# Designing a minibinder against GlcG

Target, the bacterial GlcG protein: MTETRTVERPRLTLAGARAILAAAEAEASRNGWPVAIAVVDEGGHLYAFARLDDTQLGSIKVAIGKARSAVLFKRESRLWEEALKAGRLSPLAFPDLLPAEGGIPLLAGGQIVGGIGVSGVKPDEDARVARAGAEALA

Starting minibinder: GLSVEELRRAALRLVRDSLEAIRREFGDGVDEELRRLLETAEETVRKQSREGLEDFLIALYRAFKAAGRDLQADLAAALLVEAVEERRRRQ

This is the structural model for those sequences.
């Protein structure tokens, strides 16, 4: 019996990334929230990006970092704050992790196909914008 | 040996060093996030028993080693040795 060397997986397309971005942008605009929104692929590489008017420039790298963190660690970045409260501080030592709320994995058929990250307003507001985008993929 | 208070200060020092590394990577844009993380970490560390702080340092050691951050891992290991020796003296 030959062992499988590769598998087939869903992959986020640019059209999908744009739809995700548009949904997140609509949520931010509806609330008047100036944010940077990043959509990354399954490798954590930037795929689509928008910066709403009046968003601070520091949010650009932060949004990308949150999106990448969600992909690399396969979970919402909010869960790291919960881990801290539970007494688990080791994630602060991880390279490539930005342990701050606002990053959410993008799922297709239960498989991660990318990540979305948002930065520019309060953590829960960043996460609401990211969630609106993530839900558009479903 | 190290007292519980010395362990708390050392653990918080490692936390602050980690947050500073994140700030260097991402710049001023993460300052609000890091301030919130620090407040949470300070509260968490202050509530810990000696045993909780020792478990925390073990977890940090493992994470630093896995991340290739050998200097920080060595510091965490040294603190663990001091904590264990002090606990044995108290028993």
């Amino acid at each position: 019996m030959t062992e499988t060397r590769t598998v087939e997986r869903p992959r986020l397309t640019l059209a999908g990334a744009r739809a995700i971005l548009a949904a997140a942008e609509a949520e931010a605009s509806r609330n008047g929230w100036p944010v940077a929104i990043a959509v990354v692929d399954e490798g954590g590489h930037l795929y689509a990006f928008a910066r709403l008017d009046d968003t601070q420039l520091g949010s650009i790298k932060v949004a990308i970092g949150k999106a990448r963190s969600a992909v690399l660690f396969k979970r919402e970045s909010r869960l790291w704050e919960e881990a801290l409260k539970a007494g688990r501080l080791s994630p602060l030592a991880f390279p490539d992790l930005l342990p701050a709320e606002g990053g959410i994995p993008l799922l297709a058929g239960g498989q991660i196909v990318g990540g979305i990250g948002v930065s520019g307003v309060k953590p829960d507001e960043d996460a609401r914008v990211a969630r609106a985008g993530a839900e558009a993929l479903a | 040996g190290l007292s519980v208070e010395e362990l708390r200060r050392a653990a918080l020092r490692l936390v602050r060093d980690s947050l500073e590394a994140i700030r260097r990577e991402f710049g001023d844009g993460v300052d609000e996030e890091l301030r919130r993380l620090l407040e949470t970490a300070e509260e968490t560390v202050r509530k810990q028993s000696r045993e909780g702080l020792e478990d925390f340092l073990i977890a940090l050691y493992r994470a630093f080693k896995a991340a290739g951050r050998d200097l920080q891992a060595d510091l965490a290991a040294a603190l663990l040795v001091e904590a264990v020796e002090e606990r044995r003296r108290r028993q």

All structures and binding outcomes here are computed predictions, not laboratory measurements.

## The helical face around target V62 and L84

Problem. Does G29→Y + L60→Q send predicted binding up, down or leave it flat?

Solution. Down. Binder G29, in helix 2, only grazes target G58 and V62, while binder L60, in helix 3, grazes target L89 and S90. The mutant has no reliable docked structure. Tyrosine may be too large, or glutamine too polar, but the two effects cannot be separated. The starting design stays.

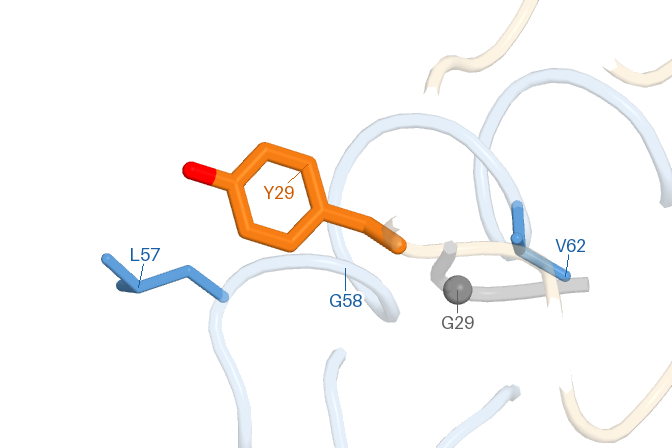
G29→Y near target L57, G58 and V62, with the old side chain gray, the new one orange and target residues blue. These views use one predicted model apiece and draw its polar contacts as dashes; the text counts only contacts that most of the models share.

Problem. After T40→I + L75→T, how well is the binder expected to bind?

Solution. Probably better than before, and both changes carry forward. In helix 2, binder T40 rests on target L84 and K85; isoleucine keeps both and reaches target E81. A larger nonpolar group plausibly suits leucine and the hydrocarbon stems of the charged residues. Nearby, binder E33 gains a hydrogen bond to target S119. Binder position 75, in helix 4, makes no lasting contact either way, though its contribution remains unknown.

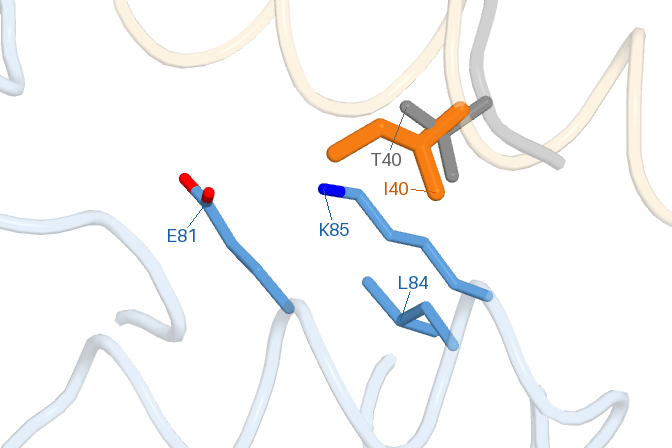
T40→I beside target E81, L84 and K85.

Problem. Where does F26→P stand in predicted binding relative to the best design so far?

Solution. Far behind. Binder F26, in helix 1, lies against target K61, V62, G65 and L98, and with proline the complex cannot be placed with confidence. Proline removes the broad aromatic surface and may also distort the helix.

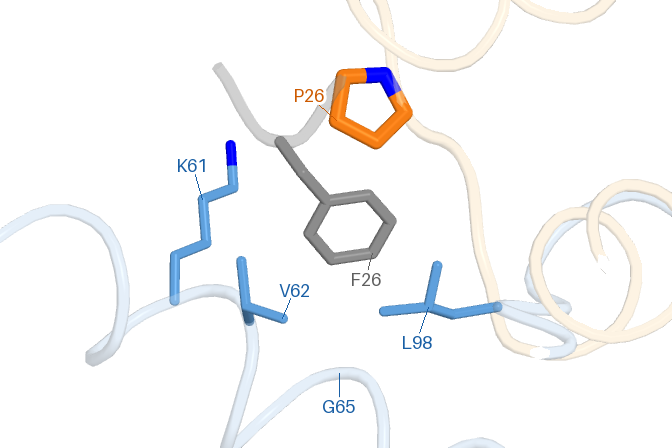
F26→P overlaid on the earlier design's pose, with target K61, V62, G65 and L98.

Problem. Is L19→N + I40→R predicted to be a better binder than the best design so far?

Solution. No, a much poorer one. Binder L19, in helix 1, brushes target L92, and binder I40 covers target E81, L84 and K85. No dependable pose emerges. Both changes replace hydrocarbon with polar groups, and arginine brings positive charge near target K85, so either could be responsible.

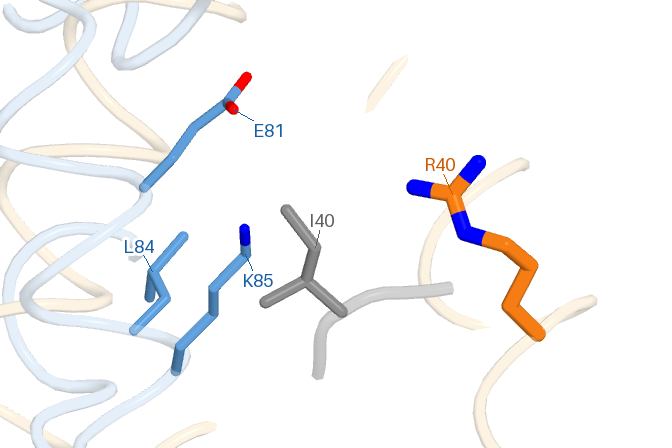
I40→R overlaid on the earlier design's pose, with target E81, L84 and K85.

## The polar site at target K66

Problem. Should E33→Q + F64→L bind more tightly or more loosely?

Solution. Much more loosely, the prediction says. Binder E33, in helix 2, forms a salt bridge with target K66, hydrogen-bonds to target S119 and touches target A100. Binder F64, in helix 3, sits on target A93. The mutant's placement is uncertain. Glutamine cannot form a salt bridge and leucine offers less surface, but neither is tested alone.

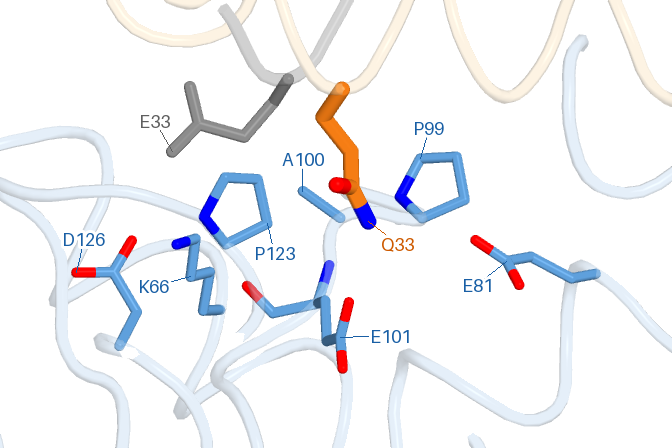
E33→Q among target K66, A100, P123 and D126.

Problem. Would ordering E33→R be expected to give a better binder?

Solution. No, a far worse one. Binder E33 lies near the negative target D126, which might seem to invite arginine, yet no convincing complex forms. The likely reason is that a long, positive side chain repels target K66 where glutamate pairs with it.

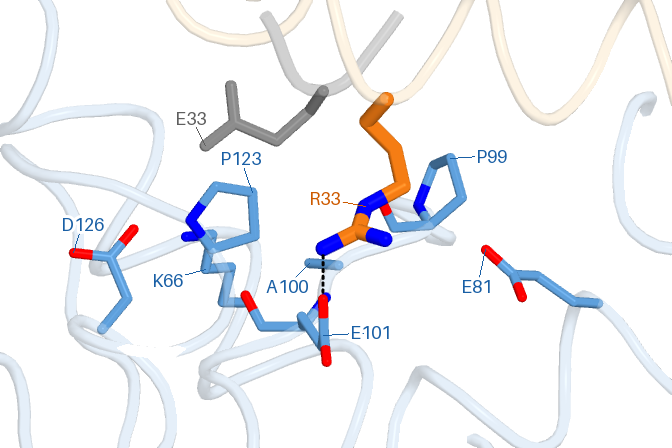
E33→R near target K66, A100 and D126.

Problem. Up, down or flat: how does F26→H + E33→Q affect predicted binding?

Solution. Sharply down, with no trustworthy pose. Histidine puts a smaller, more polar ring where binder F26 meets target V62 and L98, while glutamine removes the charge facing target K66. Both mutants containing Q33 fare badly, which suggests that charge matters, although each carries a second change.

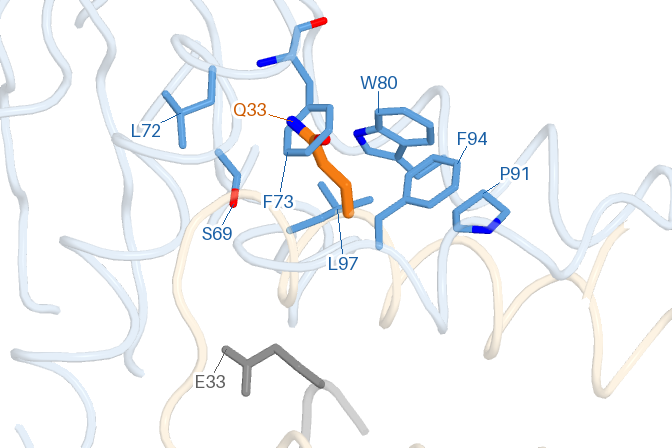
E33→Q overlaid on the earlier design's pose, with target residues including F73, W80 and F94.

## Helices 1 and 3 along target L89 to P99

Problem. What is the expected binding after F56→A?

Solution. Probably better than before, so this becomes the best design so far. Binder F56, in helix 3, leans on target L89. Alanine keeps that contact, and binder V15 in helix 1 now reaches the same leucine. Removing the ring may let target L89 settle more closely between the helices.

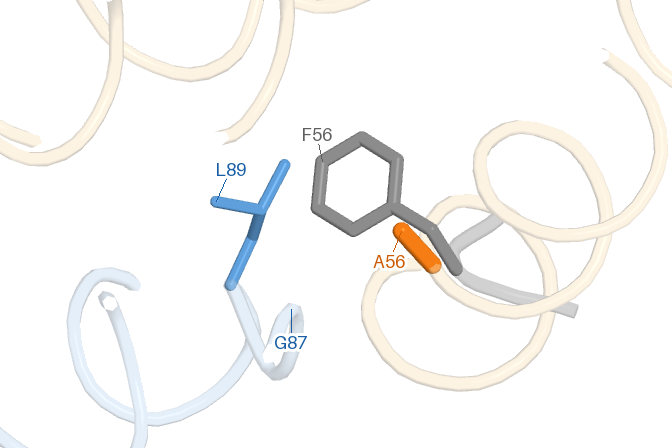
F56→A beside target G87 and L89.

Problem. Where does the prediction place E25→F against the best design so far?

Solution. A long way behind. Binder E25, in helix 1, makes a backbone hydrogen bond to target K61. With phenylalanine that bond disappears, the residue only skims target K61 and P95, and binder A67 loses touch with target P95. The ring may shift this edge of the interface while gaining little packing.

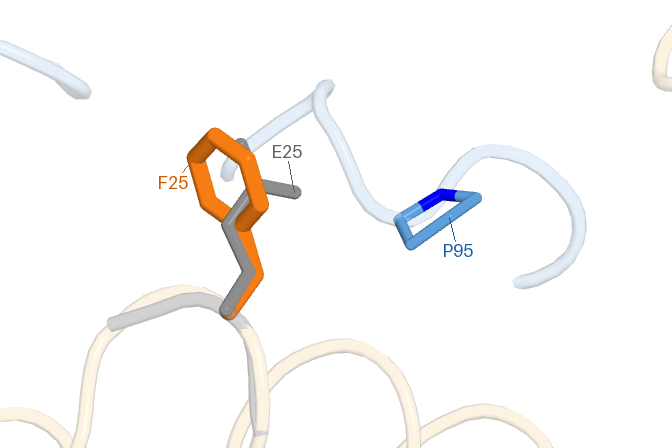
E25→F beside target P95.

Problem. Is I22→D expected to improve on the best design so far?

Solution. No, it is far poorer. Binder I22, in helix 1, makes only light contact with target L92, L98 and P99, yet aspartate leaves the docking unresolved. Those neighbours are all nonpolar, so a charge here probably loses water without finding a partner.

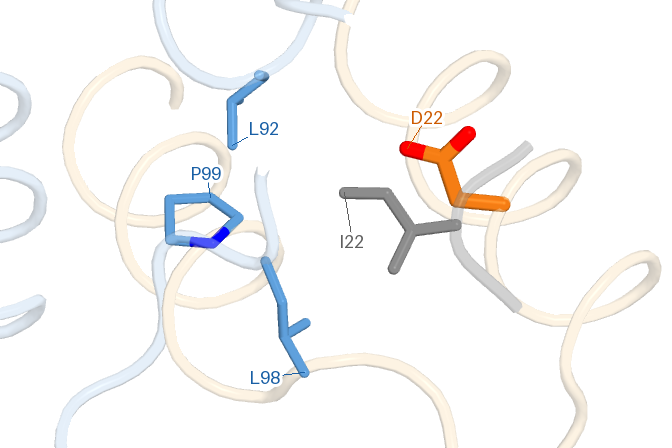
I22→D overlaid on the earlier design's pose, with target L92, L98 and P99.

Problem. Is A59→G + A67→I modelled to bind more tightly or more loosely?

Solution. More tightly, and both changes are kept. Both lie in helix 3. Binder position 59 just brushes target S90 before and after, and binder position 67 stays against target P95. The contacts do not explain the gain, and this mutant alone cannot assign it to either change.

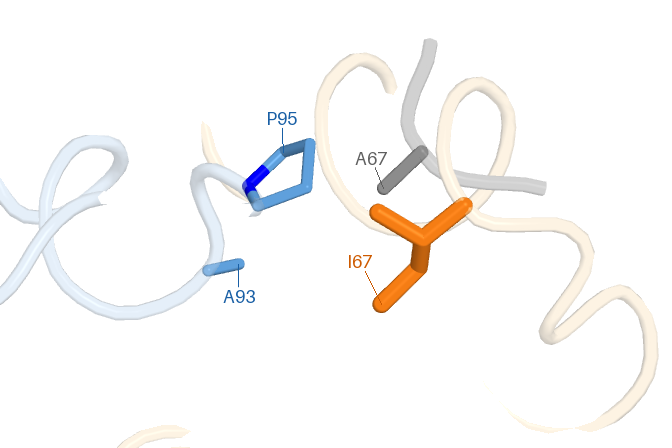
A67→I beside target A93 and P95.

Problem. Going by the prediction, would ordering E25→V + L60→Y give a better binder?

Solution. No, a worse one. Binder V25 retains the backbone hydrogen bond to target K61 and adds contact with target P95. Binder Y60 touches target L89, as leucine does, and also target A93. These extra contacts do not account for the decline. Losing a negative charge near target K61 could contribute, as it could in E25→F, but tyrosine may also fit poorly.

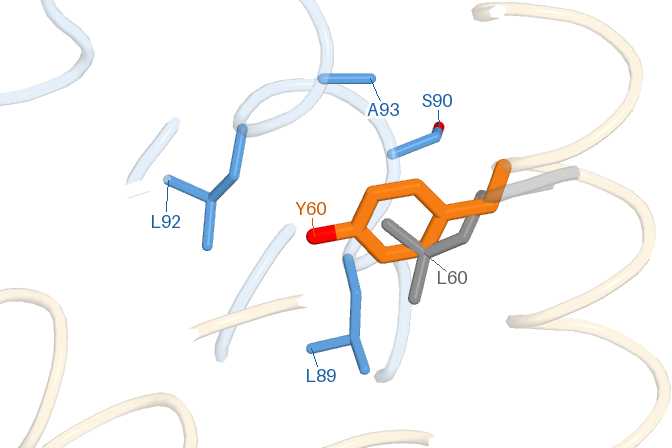
L60→Y among target L89, S90, L92 and A93.

## The binder's helix 2 and its neighbours

Problem. Does V30→F + E33→D move predicted binding up, down or not at all?

Solution. Steeply down. Binder V30, in helix 2, touches target V62 and L98, whereas phenylalanine keeps only the latter. Binder D33 still meets target A100 but loses both the salt bridge to target K66 and the hydrogen bond to target S119. Aspartate may be too short, or the nearby ring may displace it.

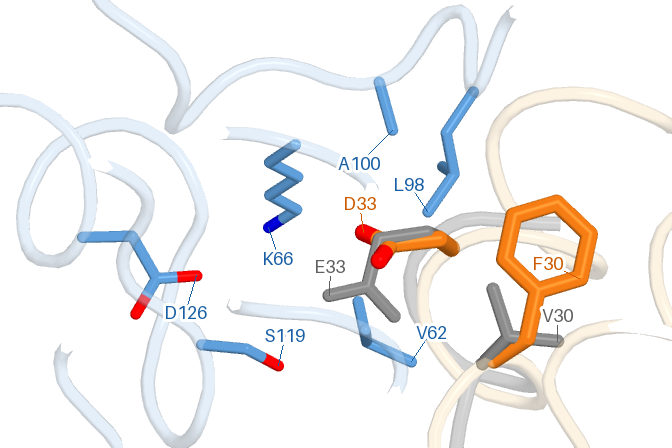
V30→F + E33→D with target V62, K66, L98, A100 and S119.

Problem. After T44→Q + G59→Y, how well should the binder bind?

Solution. Probably far less well than before. Binder T44, in helix 2, hydrogen-bonds to the backbone of target L84 and rests on target G87, while binder G59 lies close to target S90. The mutant finds no secure placement. Both replacements are larger and may crowd this stretch of the target, though the blame cannot be divided.

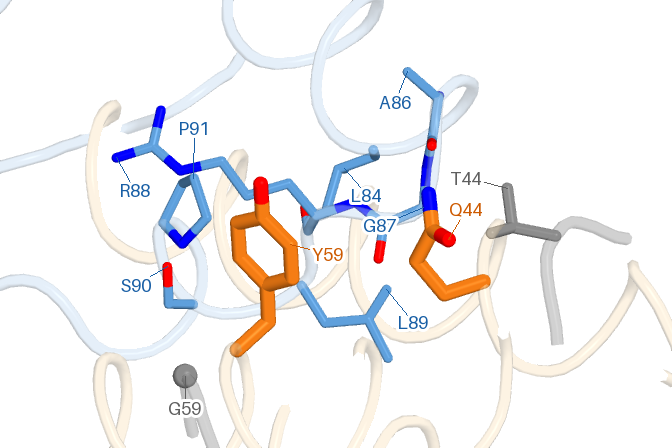
T44→Q + G59→Y overlaid on the earlier design's pose, with target L84, G87, L89 and S90.

Problem. Where does V30→F alone stand in predicted binding against the best design so far?

Solution. Far behind. Binder F30 touches target V62 and L98, just as valine does. Around target L92, binder S18 loses contact and binder L19 gains it, hinting that the larger ring shifts the fit. Because this change is so costly alone, the earlier double mutant cannot establish what E33→D costs.

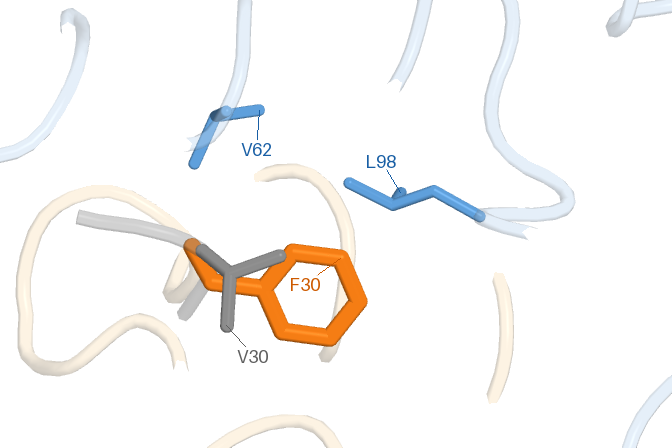
V30→F beside target V62 and L98.

## The edges at target P95 and L89

Problem. Is I67→A predicted to be a better binder than the best design so far?

Solution. Yes, and it is carried forward. The restored alanine still touches target P95, while binder L37 gains contact with target L92 and binder V45 with target L89. A smaller side chain may let the binder seat more closely. This design differs from the F56→A mutant only by A59→G, so glycine appears to be the useful half of that earlier pair.

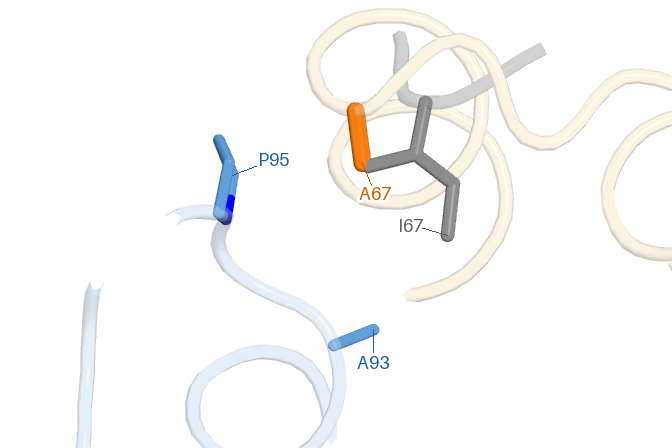
I67→A beside target A93 and P95.

Problem. Is A11→L + R35→E expected to bind more tightly or more loosely?

Solution. Neither; it binds about as well in the model, and is not kept. In helix 1, binder L11 reaches target L89, which alanine does not, but binder V15 and V45 lose that same leucine. The packing seems to be traded rather than increased. Binder position 35, in helix 2, has no persistent target contact with either charge.

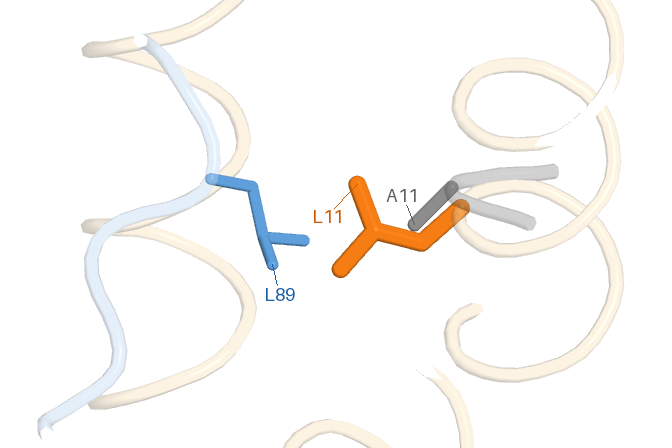
A11→L beside target L89.

## What GlcG wants from a binder

The best design overall carries T40→I + F56→A + A59→G + L75→T. It is predicted to bind far better than the start, with a confidently modelled interface.

Final sequence: GLSVEELRRAALRLVRDSLEAIRREFGDGVDEELRRLLEIAEETVRKQSREGLEDALIGLYRAFKAAGRDLQADTAAALLVEAVEERRRRQ

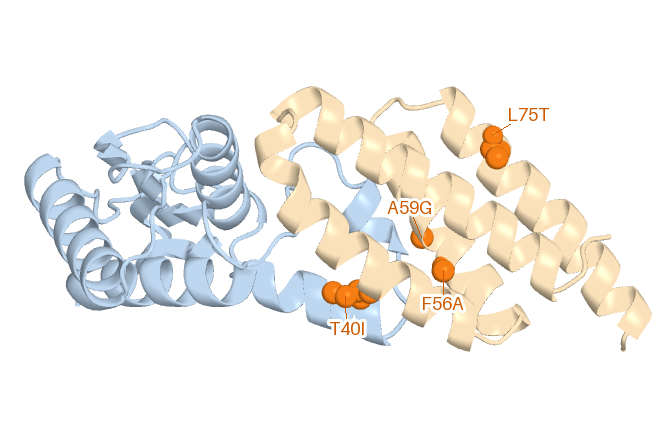
The final complex, with the target pale blue, the binder pale orange and side chains that differ from the start as orange spheres.

The predictions favor a close nonpolar fit around a few polar anchors. Binder F26 supplies a broad ring against target K61, V62, G65 and L98, with a compact valine at binder position 30 and a nonpolar residue at binder position 22. Binder I40 suits target E81, L84 and K85, although it arrives together with L75→T.

Among the polar contacts, the predictions favor keeping binder E33 for target K66 and S119, binder E25 beside target K61, and binder T44 at the backbone of target L84. Binder R36 keeps its salt bridge to target E81 but is never varied.

Along target L89 to P95, they favor small residues on the binder: alanine at 56 and 67, and glycine at 59. The binder changes to avoid are proline at 26, a negative charge at 22, a positive charge at 33, and phenylalanine at 25 or 30. Extra bulk or extra contacts alone do not ensure better predicted binding.